# Minibinder edits against a group II intron maturase-specific domain-containing protein

The target was a group II intron maturase-specific domain-containing protein.

Target sequence: MNCRPSRSAKRKFKDKLRKLTSRKRPGTFHEIITKINQTTTGWINYYGISNMKSFIKDIQQWLHHRLRQLIWKRWKLVRTKYKMLRKYGINHEDAMKLANTRKGYWRVSLNDIIHRAIPNEKLRKWGLKDLSTLYELRYLKG

Starting binder: DEEEKKKMIDFFKKEYDKAMKKAEKVGSKEAKELAKKAKKMYNDFLKYIKEGDLDKADDVLKKAYEFMMDKIMIL

In silico complex, binder last:
């Protein structure tokens, strides 16, 4: 049996992840990560026997950008943004520059400074499951 | 300034190339039409970059990335 996701199934998966990572979503970051993990694990367990490595890679990249936007919004105040950037190893000059930006959340999520502060590894340490790993394990089992 | 432009261009070019390759592989009439729309968005983005209007360039990039992810990468 071939459980290949339809276009509709892929769209619904992305739409659910979009809703879970809305910048207006209530709940703690931990609660959001938990719901993301439940959604991704269930979806990949169901569809992961099919060849969709490229889609999983693309969806993960997109999801990480969404999460950086959410985190940036939740820091709210310039002082908090500066403090957190410094905590995550960003020097004074770069932290001041980014914390004082008037640029939108998406544009910030592409900035090199935010990627140095919140690399993909840090998202994993906070509990986000690696979709490529989930997919590889599921695909190999077959 | 120029560093930001380069990062925006590199990101869009990378995602654009992926989407165009996916559409070419599918090869349907629908895929070709979606690719044409993505190409227009990319050209609009490059125009705003050349004009120095980074706010408009960013808006086009965001909309194009969501379009490609929603319409092309799911094919």
């Amino acid at each position: 049996m071939n459980c290949r996701p339809s276009r509709s199934a892929k769209r619904k998966f992305k739409d659910k992840l979009r809703k879970l990572t809305s910048r207006k979503r209530p709940g703690t970051f931990h609660e959001i990560i938990t719901k993301i993990n439940q959604t991704t694990t269930g979806w990949i367990n169901y569809y992961g026997i099919s060849n969709m490595k490229s889609f999983i890679k693309d969806i993960q990249q997109w999801l990480h950008h969404r999460l950086r936007q959410l985190i940036w919004k939740r820091w709210k105040l310039v002082r908090t943004k500066y403090k957190m950037l410094r905590k995550y190893g960003i020097n004074h000059e770069d932290a001041m520059k980014l914390a004082n930006t008037r640029k939108g959340y998406w544009r910030v999520s592409l900035n090199d400074i935010i990627h140095r502060a919140i690399p993909n590894e840090k998202l994993r340490k906070w509990g986000l499951k690696d979709l490529s790993t989930l997919y590889e394990l599921r695909y190999l089992k077959g | 300034d120029e560093e930001e432009k380069k990062k925006m261009i590199d990101f869009f070019k990378k995602e654009y190339d992926k989407a165009m390759k996916k559409a070419e592989k599918v090869g349907s009439k629908e895929a070709k039409e979606l690719a044409k729309k993505a190409k227009k968005m990319y050209n609009d983005f490059l125009k705003y970059i050349k004009e120095g209007d980074l706010d408009k360039a960013d808006d086009v990039l965001k909309k194009a990335y969501e379009f490609m992810m929603d319409k092309i990468m799911i094919l």

All structures and binding outcomes here were predicted by computation, and none came from an assay.

## Design 1: Met69Trp and Lys71Glu

Predicted affinity went up with Met69Trp and Lys71Glu, both in helix 3, and this design became the incumbent. Trp69 lay against the same target residues as methionine (Lys14, Asp58, Ile59 and Trp62), perhaps filling the site better. Glu71 formed a salt bridge with target Arg7, where lysine had made no lasting contact. This comparison could not separate the edits' contributions.

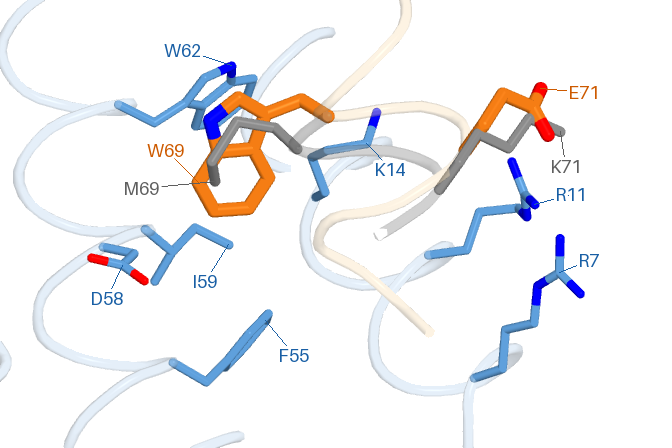
Met69Trp and Lys71Glu, with old side chains gray, new ones orange, and target residues, including Arg7, Lys14 and Trp62, blue. Only one of the repeated predictions is pictured each time, with dashes for its possible hydrogen bonds; the discussion ignores those that don't recur across predictions.

## Design 2: Met73Phe

The Met73Phe design's modelled grip was far looser than the incumbent's. Met73, in the binder's C-terminal loop, had rested against target Asp58, whereas phenylalanine only grazed target Phe55. The rigid ring probably could not follow methionine's flexible path.

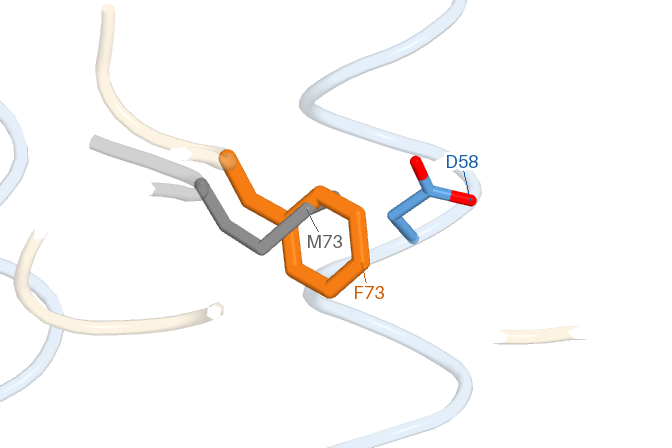
Met73Phe beside target Asp58.

## Design 3: Asp70Tyr

Asp70Tyr, in helix 3, was predicted to make the binder inferior to the incumbent. Aspartate had formed salt bridges with target Lys14 and Arg18. Tyrosine leaned on those residues and Trp62 and hydrogen-bonded to target Asp15, while the binder shifted. The added packing apparently did not repay the lost charge pairing.

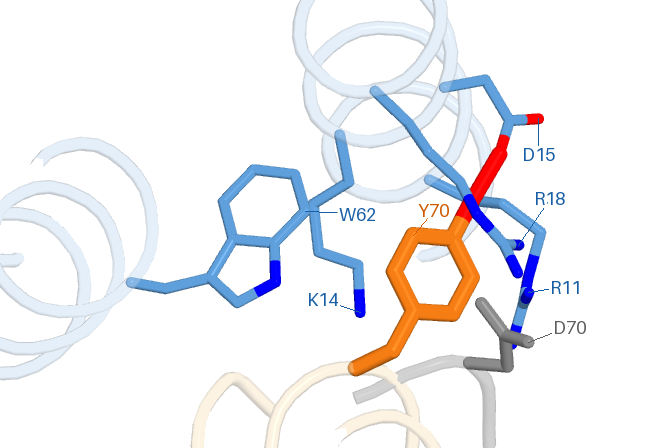
Asp70Tyr with target Lys14, Asp15, Arg18 and Trp62.

## Design 4: Glu15Gly and Ile74Thr

The computed effect of Glu15Gly with Ile74Thr was strongly unfavorable. In the terminal loop, Ile74 had covered target Arg7, Lys10, Arg11 and Lys14, but threonine reached only Arg7 and Lys10. Glycine gave up a faint contact with target Gln61 and may have destabilized helix 1. Either edit could have been responsible.

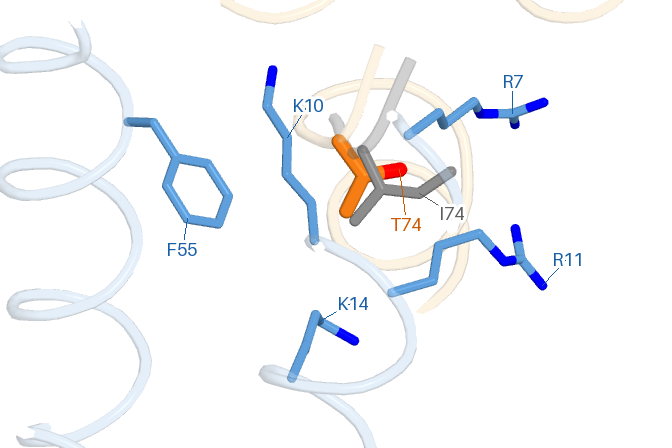
Ile74Thr with target Arg7, Lys10, Arg11 and Lys14.

## Design 5: Lys18Leu

Under Lys18Leu, the interface was expected to become much weaker. From helix 1, lysine had lain against target Asp58, paired with its charge and hydrogen-bonded to target Gln61. Leucine kept none of this, suggesting that the site needed a long, positively charged side chain.

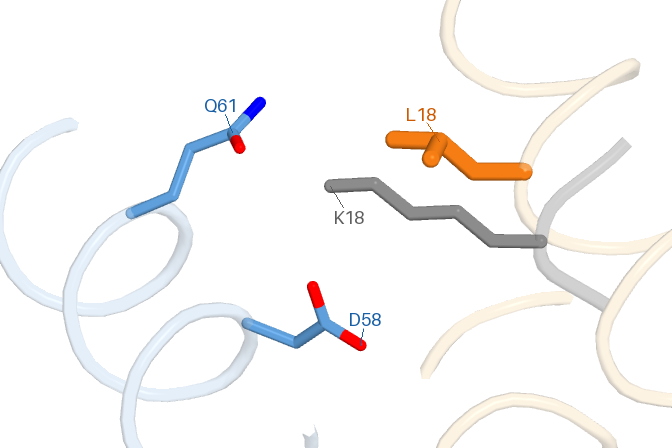
Lys18Leu with target Asp58 and Gln61.

## Design 6: Met8Asp

Predicted affinity went down with Met8Asp in helix 1. Methionine had only brushed target Leu110, and aspartate gained salt bridges to target Lys103 and Arg107. However, the bridges from binder Glu4 to target Arg107 and binder Lys7 to target Asp112 disappeared, so the new charge may have disrupted existing pairs.

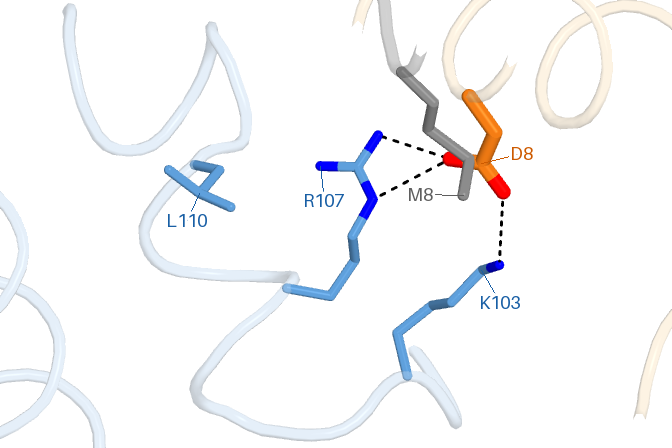
Met8Asp with target Lys103, Arg107 and Leu110.

## Design 7: Lys14Asn

With Lys14Asn in the binder's helix 1, the modelled grip was tighter, and this design became the incumbent. Lysine had scarcely reached target Gln61, and asparagine made no persistent contact. Binder Tyr65 gained packing against target His65, but the contacts did not clearly explain the improvement.

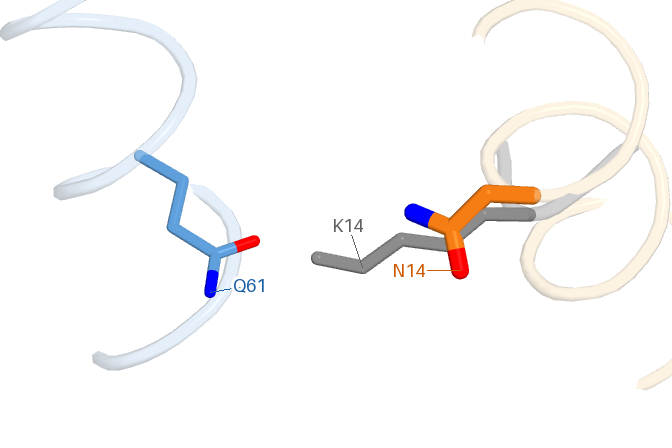
Binder Lys14Asn with target Gln61.

## Design 8: Glu30Asp and Ile74Asp

Together, Glu30Asp and Ile74Asp left the binder far inferior to the incumbent in predicted binding. The shorter Asp30, in helix 2, lost the salt bridge to target Arg7. Asp74 gained one to target Lys14 but retained packing only against target Lys10. Lost reach, lost hydrophobic surface or both could account for the result.

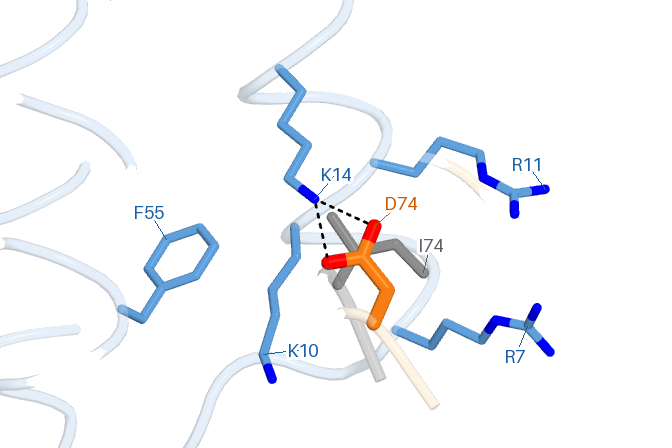
Ile74Asp with target Arg7, Lys10, Arg11 and Lys14.

## Design 9: Trp69Met

The prediction for the reversion Trp69Met was strongly unfavorable. Methionine still touched target Lys14, Asp58, Ile59 and Trp62, and binder Glu66 regained salt bridges to target Lys14 and Arg18, but binder Met73 came off target Asp58. This edit isolated position 69 and supported tryptophan there, probably for its broader packing surface.

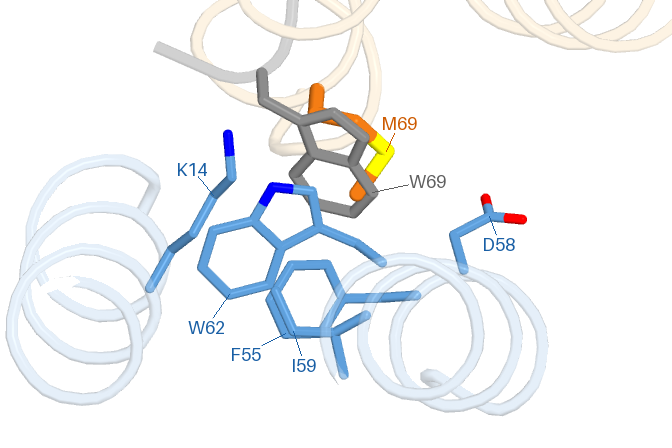
Trp69Met with target Lys14, Asp58, Ile59 and Trp62.

## Design 10: Met73Phe

Under Met73Phe, now on the incumbent carrying Asn14, the computed interface again became much weaker. Methionine's packing against target Asp58 gave way to glancing contacts with that residue and target Phe55, consistent with a poor fit for the ring in both backgrounds.

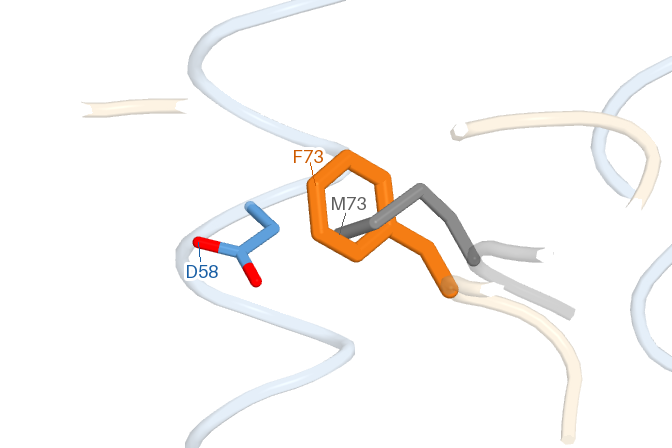
Met73Phe with target Asp58.

## Design 11: Leu75Gln

Predicted affinity fell sharply with Leu75Gln at the binder's C-terminus. The backbone hydrogen bond to target Lys10 survived, but the packing against target Arg7 did not. Arginine offers a hydrocarbon stretch as well as a charge, which leucine probably covered better than polar glutamine.

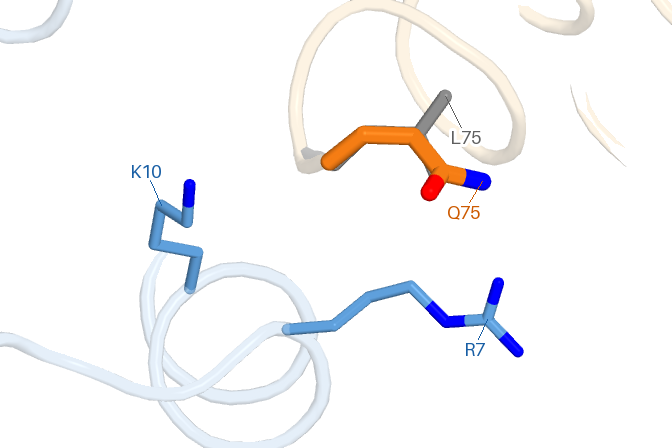
Leu75Gln with target Arg7 and Lys10.

## Design 12: Tyr65Val

The Tyr65Val design's predicted grip was about as tight as before, and the incumbent stayed. From helix 3, tyrosine had contacted target Trp62, His65 and Trp106, while valine kept only Trp106. The binder also sat differently, so the tie did not show that the ring was dispensable in the original arrangement.

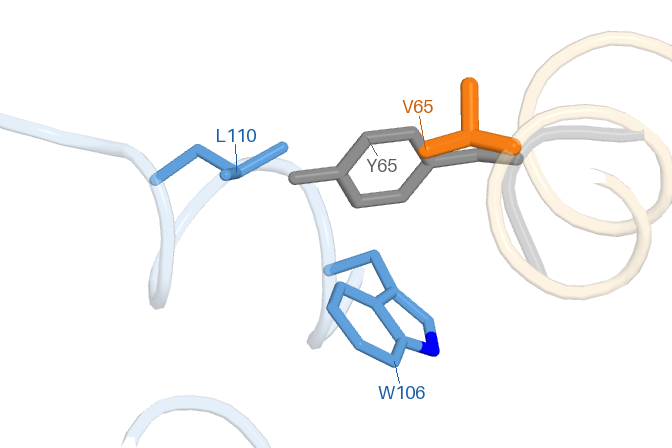
Tyr65Val with target Trp106 and Leu110, the old binder superimposed on the new pose.

## Design 13: Lys18Thr and Ile74Lys

Lys18Thr with Ile74Lys was expected to make the binder far inferior to the incumbent. It could not be placed reliably, leaving its contacts unknown. Threonine removed the charge that had paired with target Asp58, and Lys74 might have been repelled by the target's basic patch around Lys10.

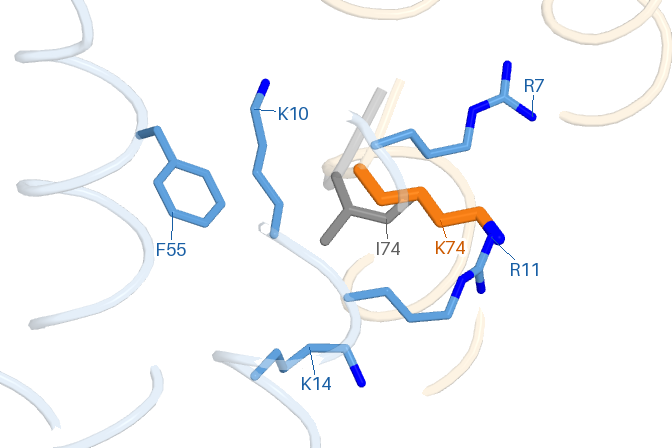
Ile74Lys overlaid on the earlier pose, with target Arg7, Lys10, Arg11 and Lys14.

## Design 14: Asp58Ser

The computed effect of Asp58Ser, in the binder's helix 3, was favorable, and this design became the incumbent. Both side chains lay against target Arg107, and binder Trp69 now also packed against target Phe55. The smaller residue may have let the helix settle, though its own contacts offered no explanation.

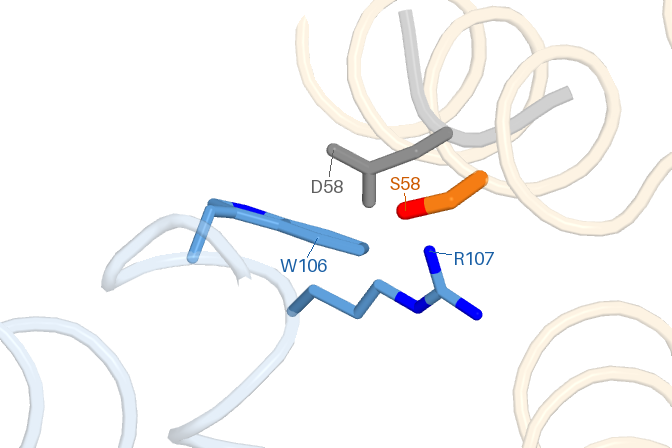
Binder Asp58Ser with target Trp106 and Arg107.

## Design 15: Phe11Ser

Under Phe11Ser, in helix 1, the modelled interface became far weaker. Phenylalanine had nestled against target Trp106 and Leu110, whereas serine merely skimmed Leu110. The small polar side chain probably left this hydrophobic patch poorly covered.

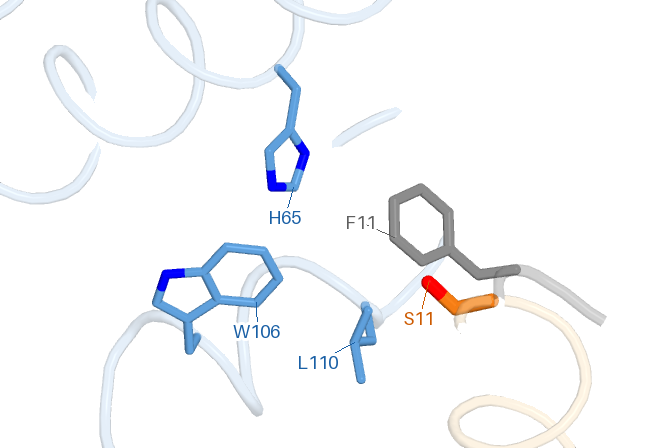
Phe11Ser with target His65, Trp106 and Leu110.

## Design 16: Glu4Arg

Predicted affinity dropped steeply with Glu4Arg, near the start of helix 1. Glutamate had formed salt bridges with target Lys103 and Arg107. Reversing the charge plausibly turned attraction into repulsion, although no dependable binding arrangement emerged to show it.

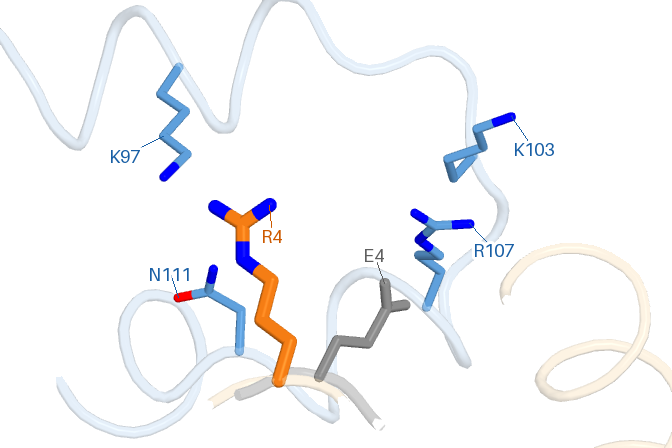
Glu4Arg with target Lys97, Lys103, Arg107 and Asn111.

## Design 17: Leu61Lys and Glu71Lys

Leu61Lys and Glu71Lys, both in helix 3, made predicted binding far inferior to the incumbent's. Leu61 had rested on target Trp106, while Glu71 by then only brushed target Arg7 and Arg11. The new design's placement was uncertain, so lost hydrophobic packing and charge repulsion both remained possible causes.

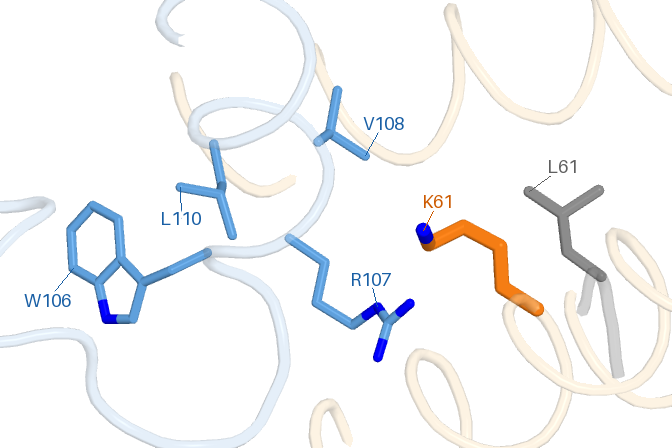
Leu61Lys with target Trp106, Arg107 and Leu110.

## Design 18: Lys62Tyr

With Lys62Tyr in helix 3, the computed grip was much looser than before. Tyrosine contacted target Trp106 as lysine had, but binder Lys18 and Met73 both lost their packing against target Asp58. The bulkier ring may have disturbed the fit farther along the interface.

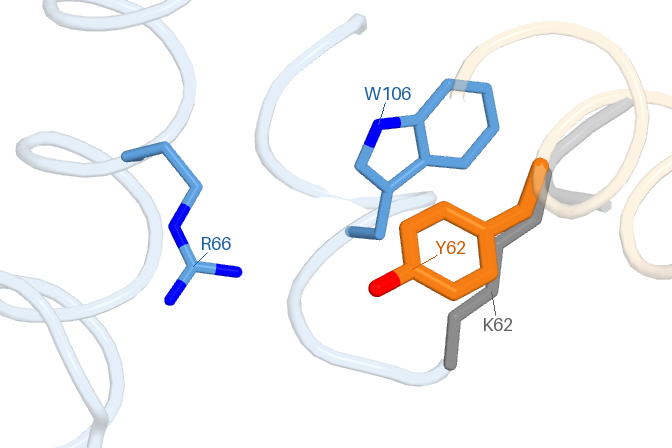
Lys62Tyr with target Arg66 and Trp106.

## Lys14Asn, Asp58Ser, Met69Trp and Lys71Glu combined

Design 14 was the best overall and carried these four edits. It was predicted to bind far better than the starting binder, with a confidently modelled interface.

Final binder: DEEEKKKMIDFFKNEYDKAMKKAEKVGSKEAKELAKKAKKMYNDFLKYIKEGDLDKASDVLKKAYEFMWDEIMIL

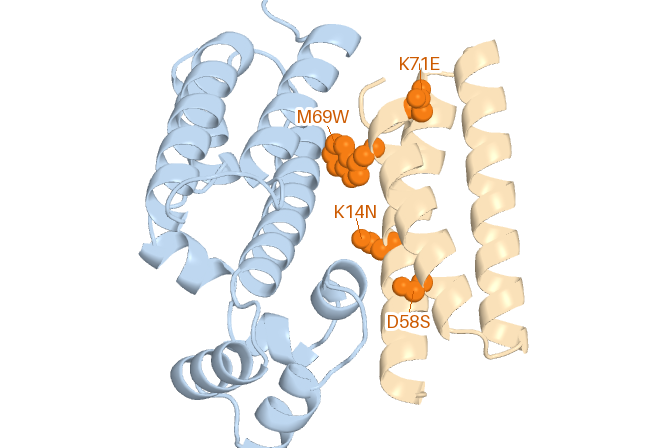
The final complex, with the target pale blue, the binder pale orange and side chains changed from the start as orange spheres.

## What the target wanted from a binder

The predictions favored large aromatic side chains at two binder positions: Trp69 against the target's Phe55, Ile59 and Trp62, and Phe11 against its Trp106 and Leu110. They also favored a nonpolar tail, with flexible Met73 and with Leu75 along target Arg7. Ile74 and Leu61 fitted this preference for hydrophobic packing, but were changed only alongside other edits.

Around those contacts, the predictions favored complementary charges: binder Glu4 facing target Lys103 and Arg107, binder Asp70 facing target Lys14 and Arg18, and binder Lys18 facing target Asp58. Smaller, neutral polar residues were preferred at binder positions 14 and 58, for unclear reasons.

They disfavored removing those charge pairs, making the hydrophobic contacts polar, and placing the tested aromatic rings at binder positions 62, 70 and 73. An added salt bridge did not guarantee better predicted binding, as Met8Asp showed when existing pairs were lost in exchange.